The starting design is an antibody Fv against a cysteine-rich CPXCG protein from Sulfurospirillum.

Target: MNHTLFDKTITCPYCWESFSIFIEPSLELGECYVEDCYVCCRPMEIYIASKDDDLIEIRIQRIEGNAF

Starting design: VH: QVQLVQSGAEVKKPGSSVKVSCKASGYTFSSRAIHWVRQAPGQGLEWIGYILLAYDDIEYNQNFKDKATITADESTNTAYMELSSLRSEDTAFYFCARRHPTLDYWGQGTTVTVSS VL: DIQLTQSPSSLSASVGDRVTMSCKSSQSLLEGEGLANLFAWYQQKPGKAPKLLIYWADTLQSGVPSRFSGSGSGTDFTLTISSLQPEDIATYYCHQDQSGYTFGGGTKLEIK

A model of the two together, with the target as the first chain:
Amino acid sequence: MNHTLFDKTITCPYCWESFSIFIEPSLELGECYVEDCYVCCRPMEIYIASKDDDLIEIRIQRIEGNAF
Amino acid sequence: QVQLVQSGAEVKKPGSSVKVSCKASGYTFSSRAIHWVRQAPGQGLEWIGYILLAYDDIEYNQNFKDKATITADESTNTAYMELSSLRSEDTAFYFCARRHPTLDYWGQGTTVTVSS
Amino acid sequence: DIQLTQSPSSLSASVGDRVTMSCKSSQSLLEGEGLANLFAWYQQKPGKAPKLLIYWADTLQSGVPSRFSGSGSGTDFTLTISSLQPEDIATYYCHQDQSGYTFGGGTKLEIK
């Protein structure tokens, strides 16, 4: 598995800052975990939206729809 | 699996209050928000508010801020919504729903009827 | 808060038809690298709770028949039923939770 596959540039849904995060390689399609934005410290839900040998897609949302 | 079971129908007089319960099972209760949504007879859906225990987070639709009080009891996996100073226009179906990633599981609904 | 306007308010179609309905938001839903589009579609039958059909604008909820699909971005969203079935008689609501938690007014679907 290519290790660069798991480095993803993302936009924080709270503060709009962009940065890279590392996605846990063991996560399976449809799994979700929480990681705090390193800039604003608010919790982001990270979903594995698709996964195959060479590609992983994620979806990131706020814990709730409102900004903290 | 995930299930939300609400308390039974209520008939109330104007000026009284009602407390609707929503018992959740099949997931870690504190980790996901429980939302409350109402639907007046023949009308659309209107969001009331949510509670998310993991972050001590409670939010209300501004229109319900003086009407609804949302609480939860983690020991019984139950969310509550209390409606105060009931008026005839509070007559509606009231639903609870879990959010993950949006409102994915809903309770069966509780009818609240306010009549003199 | 973002307001949602659904059209048409009611729709009549025959079994087997391709059915589309629209939802328009008052503000563009946010887009960015990795961001989920916080737009969903619900089905509600009389006397029942709403049922989630589509989340993130185009993602089919588990257990929902593949004849349902969602599309759109920004301010314009569409729900499509590729081949209408008798059990699809319902009212359909769009929903967003980016700013407020608002629903559209609904599209009532009937069989001719």
């Amino acid at each position: 598995m290519n290790h660069t596959l798991f480095d993803k540039t993302i936009t924080c849904p709270y503060c709009w800052e962009s940065f890279s995060i590392f996605i846990e390689p063991s996560l399976e399609l449809g799994e979700c975990y929480v990681e705090d934005c390193y800039v604003c410290c608010r919790p982001m839900e990270i979903y594995i939206a698709s996964k195959d040998d060479d590609l992983i897609e994620i979806r990131i949302q706020r814990i709730e729809g409102n900004a903290f | 699996q995930v299930q939300l079971v609400q308390s039974g129908a209520e008939v109330k007089k104007p000026g009284s209050s009602v407390k609707v319960s929503c018992k959740a099972s099949g997931y870690t209760f504190s980790s996901r928000a429980i939302h409350w949504v109402r639907q007046a007879p023949g009308q659309g859906l209107e969001w009331i508010g949510y509670i998310l225990l993991a972050y001590d987070d409670i939010e209300y639709n501004q229109n319900f801020k003086d009407k609804a009080t949302i609480t939860a009891d983690e020991s019984t996996n139950t969310a509550y919504m209390e409606l105060s100073s009931l008026r005839s226009e509070d007559t509606a179906f009231y639903f609870c729903a879990r959010r993950h990633p949006t409102l994915d599981y809903w309770g069966q609904g509780t009818t609240v009827t306010v009549s003199s | 808060d973002i307001q949602l306007t659904q059209s048409p308010s009611s729709l009549s179609a025959s079994v087997g038809d391709r059915v589309t309905m629209s939802c328009k938001s008052s503000q563009s839903l946010l887009e960015g690298e990795g961001l989920a589009n916080l737009f969903a579609w619900y089905q509600q039958k009389p006397g029942k709770a709403p049922k989630l059909l589509i989340y993130w604008a185009d993602t089919l909820q588990s257990g929902v028949p593949s004849r349902f699909s969602g599309s759109g971005s920004g301010t314009d969203f569409t729900l499509t039923i590729s081949s209408l079935q008798p059990e699809d008689i319902a009212t359909y609501y769009c929903h967003q939770d980016q700013s407020g938690y608002t629903f559209g007014g609904g599209t009532k679907l009937e069989i001719k």

H: and L: mark the binder's heavy and light chains, each numbered sequentially; unprefixed residues are the target's. CDR-L1 forms backbone hydrogen bonds with strand residues T11 and I60 and packs against W16. CDR-H3 and L:W56 meet Y47 and Q61, while both chains surround loop residue E64. Every structure and binding outcome here is computed, not measured.

## Variant 1

L:A36V enlarges a CDR-L1 alanine whose backbone hydrogen-bonds to I60. Against the starting design, the predicted outcome is a loss. Valine packs on R59 but loses the bond, suggesting that branching disturbs the backbone pairing.

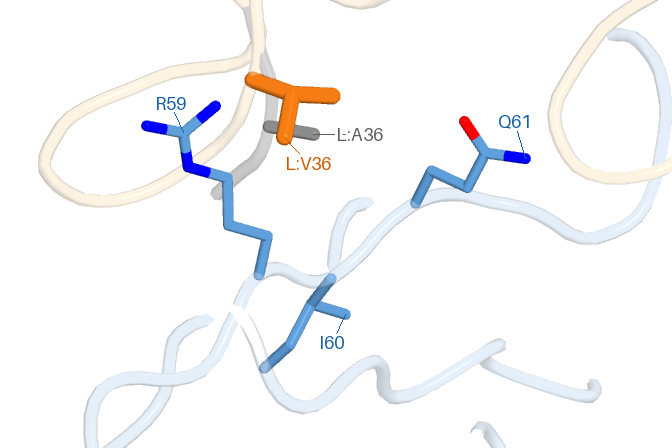
L:A36V near R59, I60 and Q61, with the old side chain gray, the new orange and target residues blue. Dashes in these pictures mark polar contacts in a single prediction; the text counts only contacts that most of the models share.

## Variant 2

H:R99T replaces a salt-bridge partner of E64, and L:Y101F a hydrogen-bond partner. H:P101Q changes a contact with Y47 and Q61, and L:L35I one with T11, P13 and W16. Predicted binding is impaired. The latter pair keep their contacts, but threonine and phenylalanine only graze E64, the likelier problem.

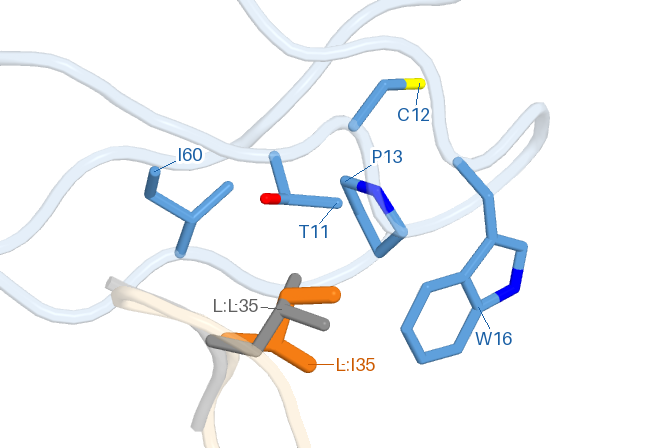
L:L35I near T11, P13 and W16.

## Variant 3

L:A36L puts leucine at the alanine paired with I60. The model gives a much looser binder. Like valine, leucine touches R59 and loses the backbone bond, so space here seems limited.

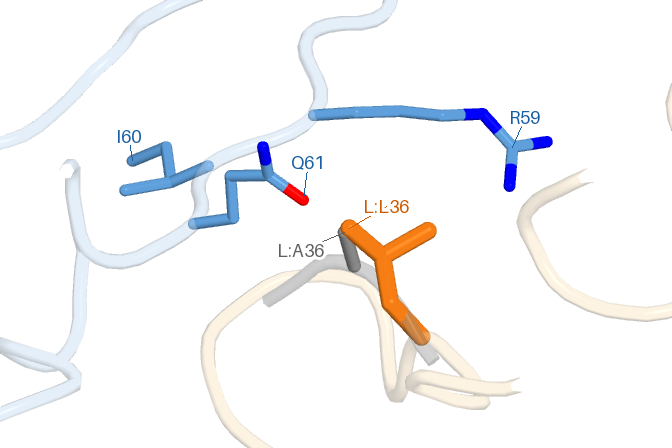
L:A36L near R59, I60 and Q61.

## Variant 4

H:A33G trims a contact with E64, and L:G34N replaces a glycine backbone-bonded to I60. Predicted binding is enhanced, and this becomes the working design. H:G33 barely reaches E64, while L:N34 keeps its backbone bond, hydrogen-bonds to the T9 backbone and packs on I58. Bridging these strands may explain the gain, though neither mutation is isolated.

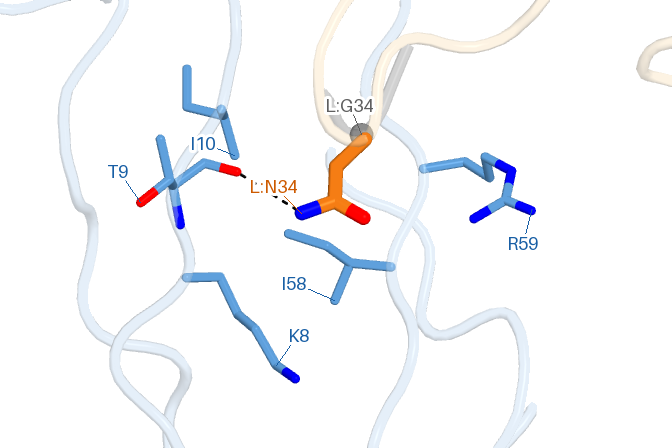
L:G34N near T9 and I58.

## Variant 5

H:Y55L alters packing on I63 and F68, and L:L35V packing on P13 and W16. L:Q98W and L:G100T change residues with little or no contact. The computed result is a loss. Tryptophan gains W16 and R62, but H:L55 loses F68 and L:V35 trades both its partners for T11, perhaps through shorter reach.

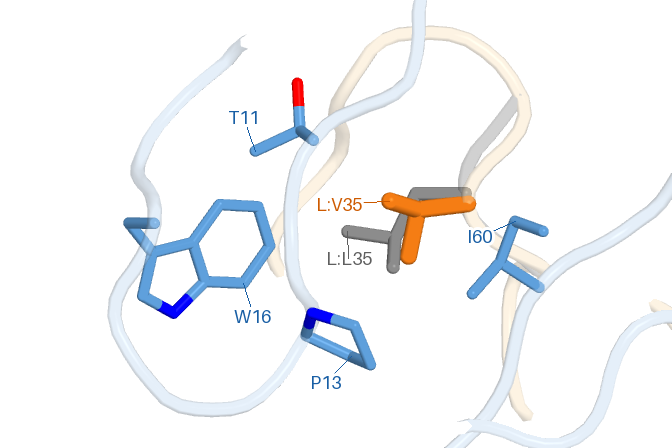
L:L35V near T11, P13 and W16.

## Variant 6

H:P101N changes a contact with Y47 and Q61, and L:Y101T a hydrogen-bond partner of E64 and G65. L:E31S and L:G32L replace residues grazing W16 and T11, respectively. Modelled binding is severely impaired. Asparagine keeps its partners and leucine reaches W16, but serine and threonine make no stable contact, and L:E33 loses its bonds to T11. Weakening both ends of the interface probably contributes.

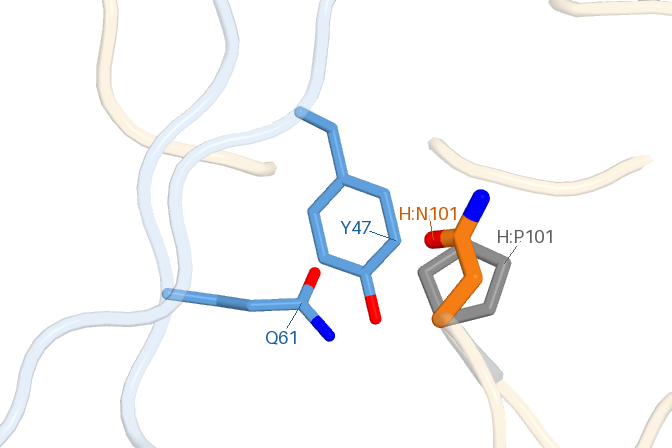
H:P101N near Y47 and Q61.

## Variant 7

L:L38F enlarges a leucine packed on Q61. This binder is predicted to be far looser. Phenylalanine adds R62, but packing on T9, W16 and F68 disappears elsewhere, as though the ring shifts the fit.

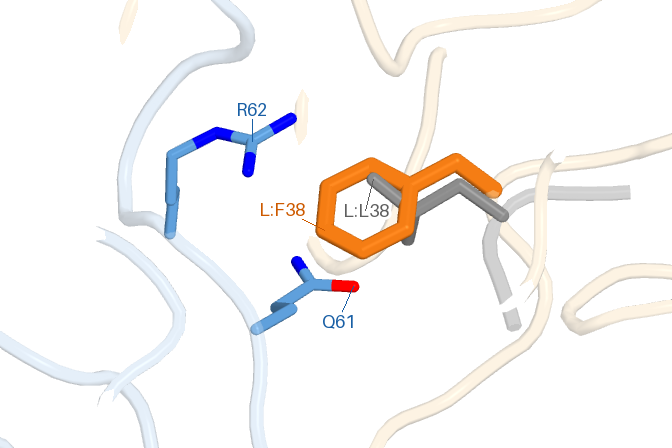
L:L38F near Q61 and R62.

## Variant 8

H:D57S changes a marginal contact with A67, and H:H100F a hydrogen-bond and packing partner of Y47. L:E33P alters a contact with T9 and T11, and L:L38P one with Q61. Predicted binding weakens. Phenylalanine packs on C32 and Y47 without the hydrogen bond, L:P33 keeps a backbone bond to T11, and L:P38 loses Q61. The two lost anchors at Y47 and Q61 are plausible causes.

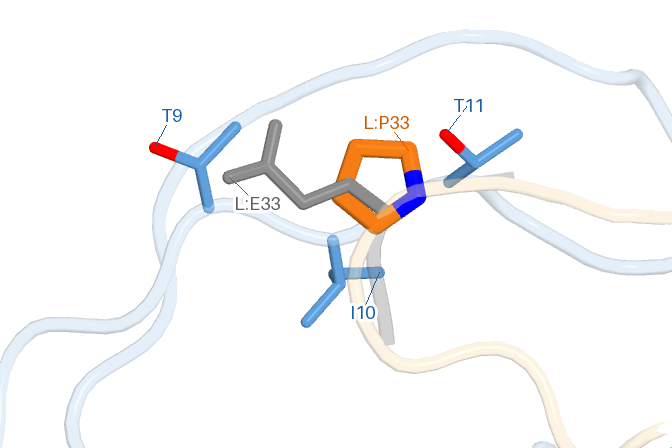
L:E33P near T9, I10 and T11.

## Variant 9

L:L30P replaces a leucine lying against W16. The predicted outcome is a gain, and the mutation joins the working design. Proline still packs on W16, while distant H:E59 picks up G65 and N66. A stiffer CDR-L1 may help; the local contacts offer no explanation.

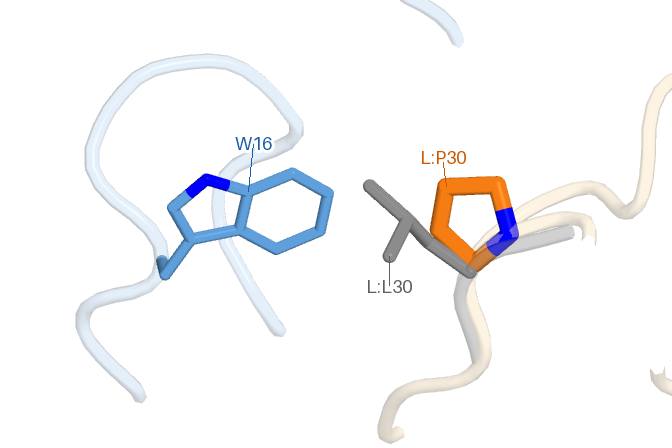
L:L30P near W16.

## Variant 10

L:E33H changes a residue that packs on T9 and I10 and backbone-bonds to T11. Computed binding is about unchanged, so the working design stays. Histidine preserves every contact, suggesting that backbone matters more here than charge.

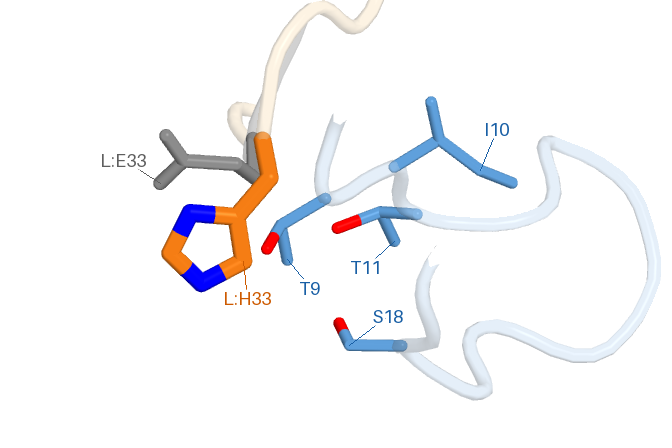
L:E33H near T9, I10 and T11.

## Variant 11

L:L38F, at the Q61 contact, accompanies L:Y101D, which replaces the tyrosine bonded to E64 and G65. The model predicts a much looser binder. Phenylalanine again adds R62, while aspartate makes no stable contact and may repel E64. L:L38F alone was already costly, leaving aspartate's share unclear.

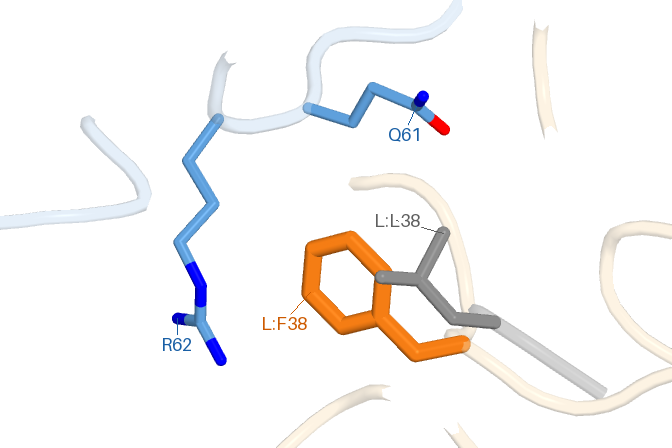
L:L38F near Q61 and R62.

## Variant 12

H:R99N replaces the arginine salt-bridged to E64, and L:G32N a glycine grazing T11. Impairment is predicted. H:N99 hydrogen-bonds to E64 and L:N32 packs on T11, but a neutral amide probably cannot replace the charge pairing.

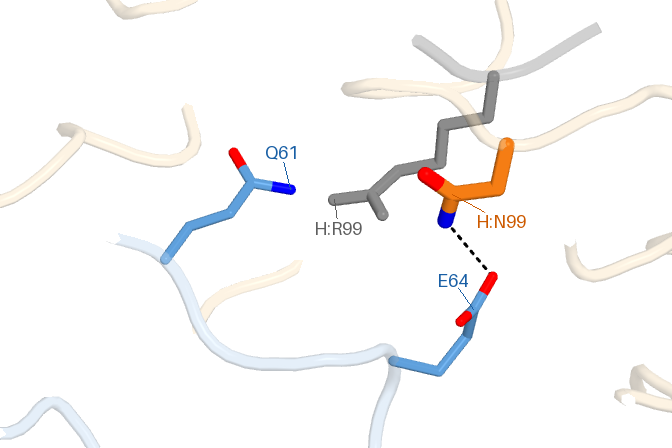
H:R99N near Q61 and E64.

## Variant 13

H:Y50F alters packing on E64 and G65, and H:D57S a faint contact with E64 through A67. H:P101M changes the contact with Y47 and Q61, and L:E33H that with T9 through T11. The computed outcome is a gain, and all four enter the working design. Contacts largely persist, with H:H100 adding a backbone bond to Y47. L:E33H alone was neutral, which points toward the heavy-chain mutations, perhaps including removal of negative charge near E64.

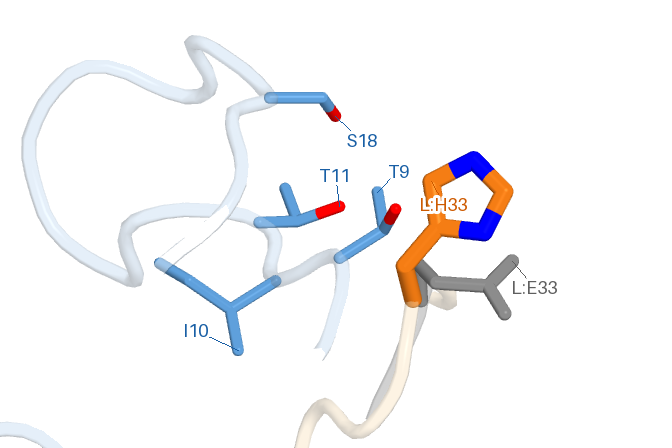
L:E33H near T9, I10 and T11.

## Variant 14

H:Y55P replaces the ring on I63 and F68, and L:N34D the asparagine touching T9, I58 and I60. Predicted binding is greatly impaired. Proline loses F68, and aspartate loses the T9 bond, probably because it cannot donate to a backbone carbonyl. Either could be responsible.

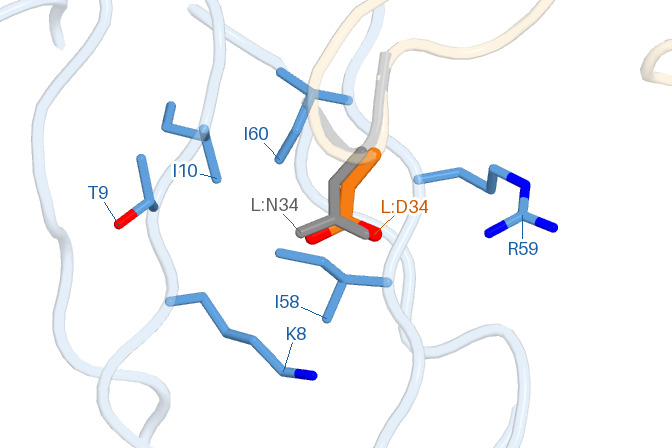
L:N34D near T9, I58 and I60.

## Variant 15

H:M101P, L:H33E and L:N34G restore starting residues facing Y47 and Q61, T9 through T11, and T9, I58 and I60, respectively. L:L38P changes another Q61 contact. The modelled binder is looser. H:P101 keeps its partners, but the three light-chain positions lose nearly all contact, suggesting that CDR-L1 slips off the strands.

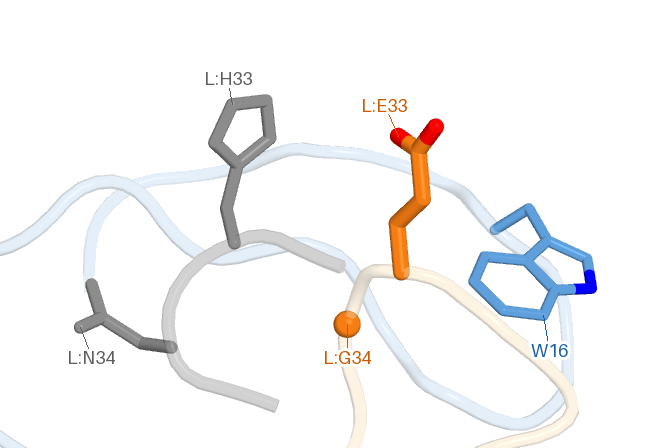
L:H33E and L:N34G near W16, with the old binder laid onto the new pose.

## Variant 16

H:R32T replaces a partner of E45 and Y47, H:E59P one of G65 and N66, and L:Y101L one of E64. L:G32R enlarges the glycine grazing T11. Predicted binding falls. The first three positions lose their contacts, apparently outweighing the new arginine's packing on T11 and W16.

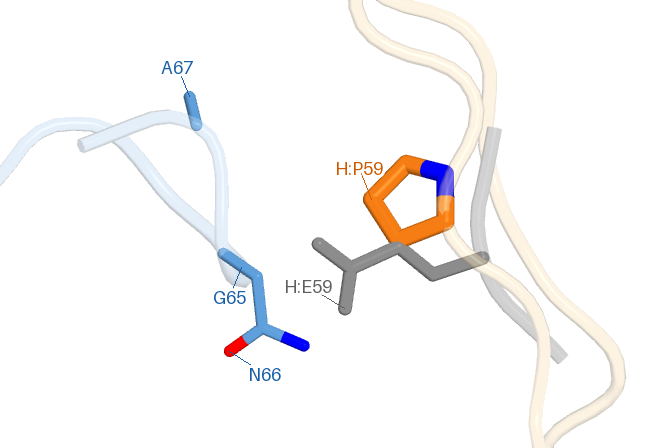
H:E59P near G65, N66 and A67.

## Variant 17

H:S57E changes a serine grazing A67, and L:L35I the leucine on P13 and W16. The predicted outcome is a large loss. Glutamate only brushes F68, and isoleucine exchanges P13 for T11. Negative charge near E64 or branching in CDR-L1 may hurt, but these small contact changes do not explain the size.

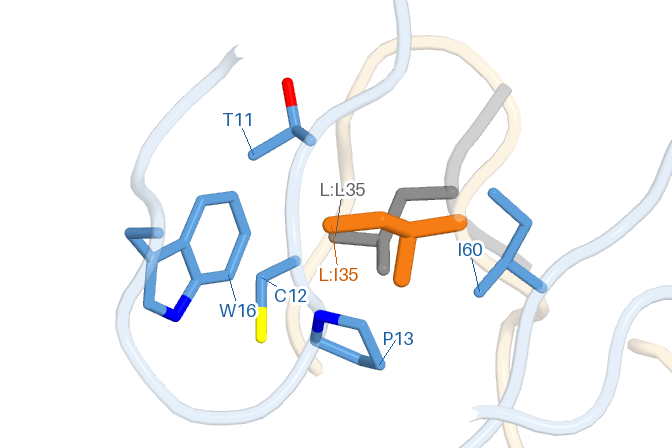
L:L35I near T11, P13 and W16.

## Variant 18

L:H33P replaces the histidine against T9, I10 and T11. Computed binding is about unchanged, and histidine stays. Proline retains all those contacts, again suggesting a mainly backbone role.

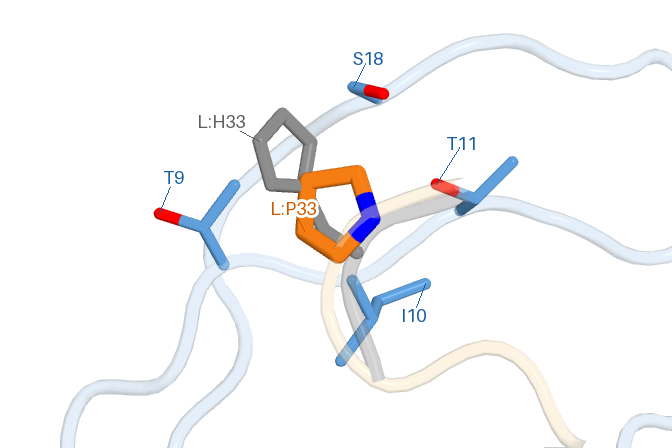
L:H33P near T9, I10 and T11.

## Final design and target preferences

The best design is variant 13, carrying H:A33G, H:Y50F, H:D57S, H:P101M, L:L30P, L:E33H and L:G34N. It is predicted to bind far better than the start, with a confidently modelled interface.

Final design: VH: QVQLVQSGAEVKKPGSSVKVSCKASGYTFSSRGIHWVRQAPGQGLEWIGFILLAYDSIEYNQNFKDKATITADESTNTAYMELSSLRSEDTAFYFCARRHMTLDYWGQGTTVTVSS VL: DIQLTQSPSSLSASVGDRVTMSCKSSQSLPEGHNLANLFAWYQQKPGKAPKLLIYWADTLQSGVPSRFSGSGSGTDFTLTISSLQPEDIATYYCHQDQSGYTFGGGTKLEIK

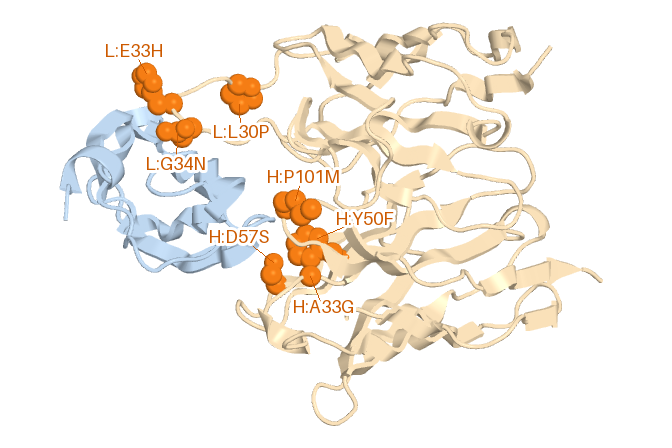
The final complex, with the target pale blue, the binder pale orange and side chains that differ from the start as orange spheres.

The predictions favor a CDR-L1 that pairs its backbone with T11 and I60. Single mutations support proline at L:30 against W16, a small alanine at L:36, and leucine over phenylalanine at L:38 against Q61. L:33 accepts glutamate, histidine or proline.

Combined mutations give less certain support to asparagine at L:34, bridging T9 and I58, and leucine at L:35, covering P13 and W16. Around E64, they favor positive H:R99 and hydrogen-bonding L:Y101, with aromatic H:Y55 on I63 and F68. In the final model, H:R32 pairs with E45, H:H100 and H:M101 pack on Y47, and H:E59 bonds to N66.

The predictions argue against extra bulk at L:36 and L:38 and, more tentatively, against proline at L:38, acidic residues at L:34 or H:57, and removing the polar partners of E64. Added contacts seem of little value when they displace the CDR-L1 backbone.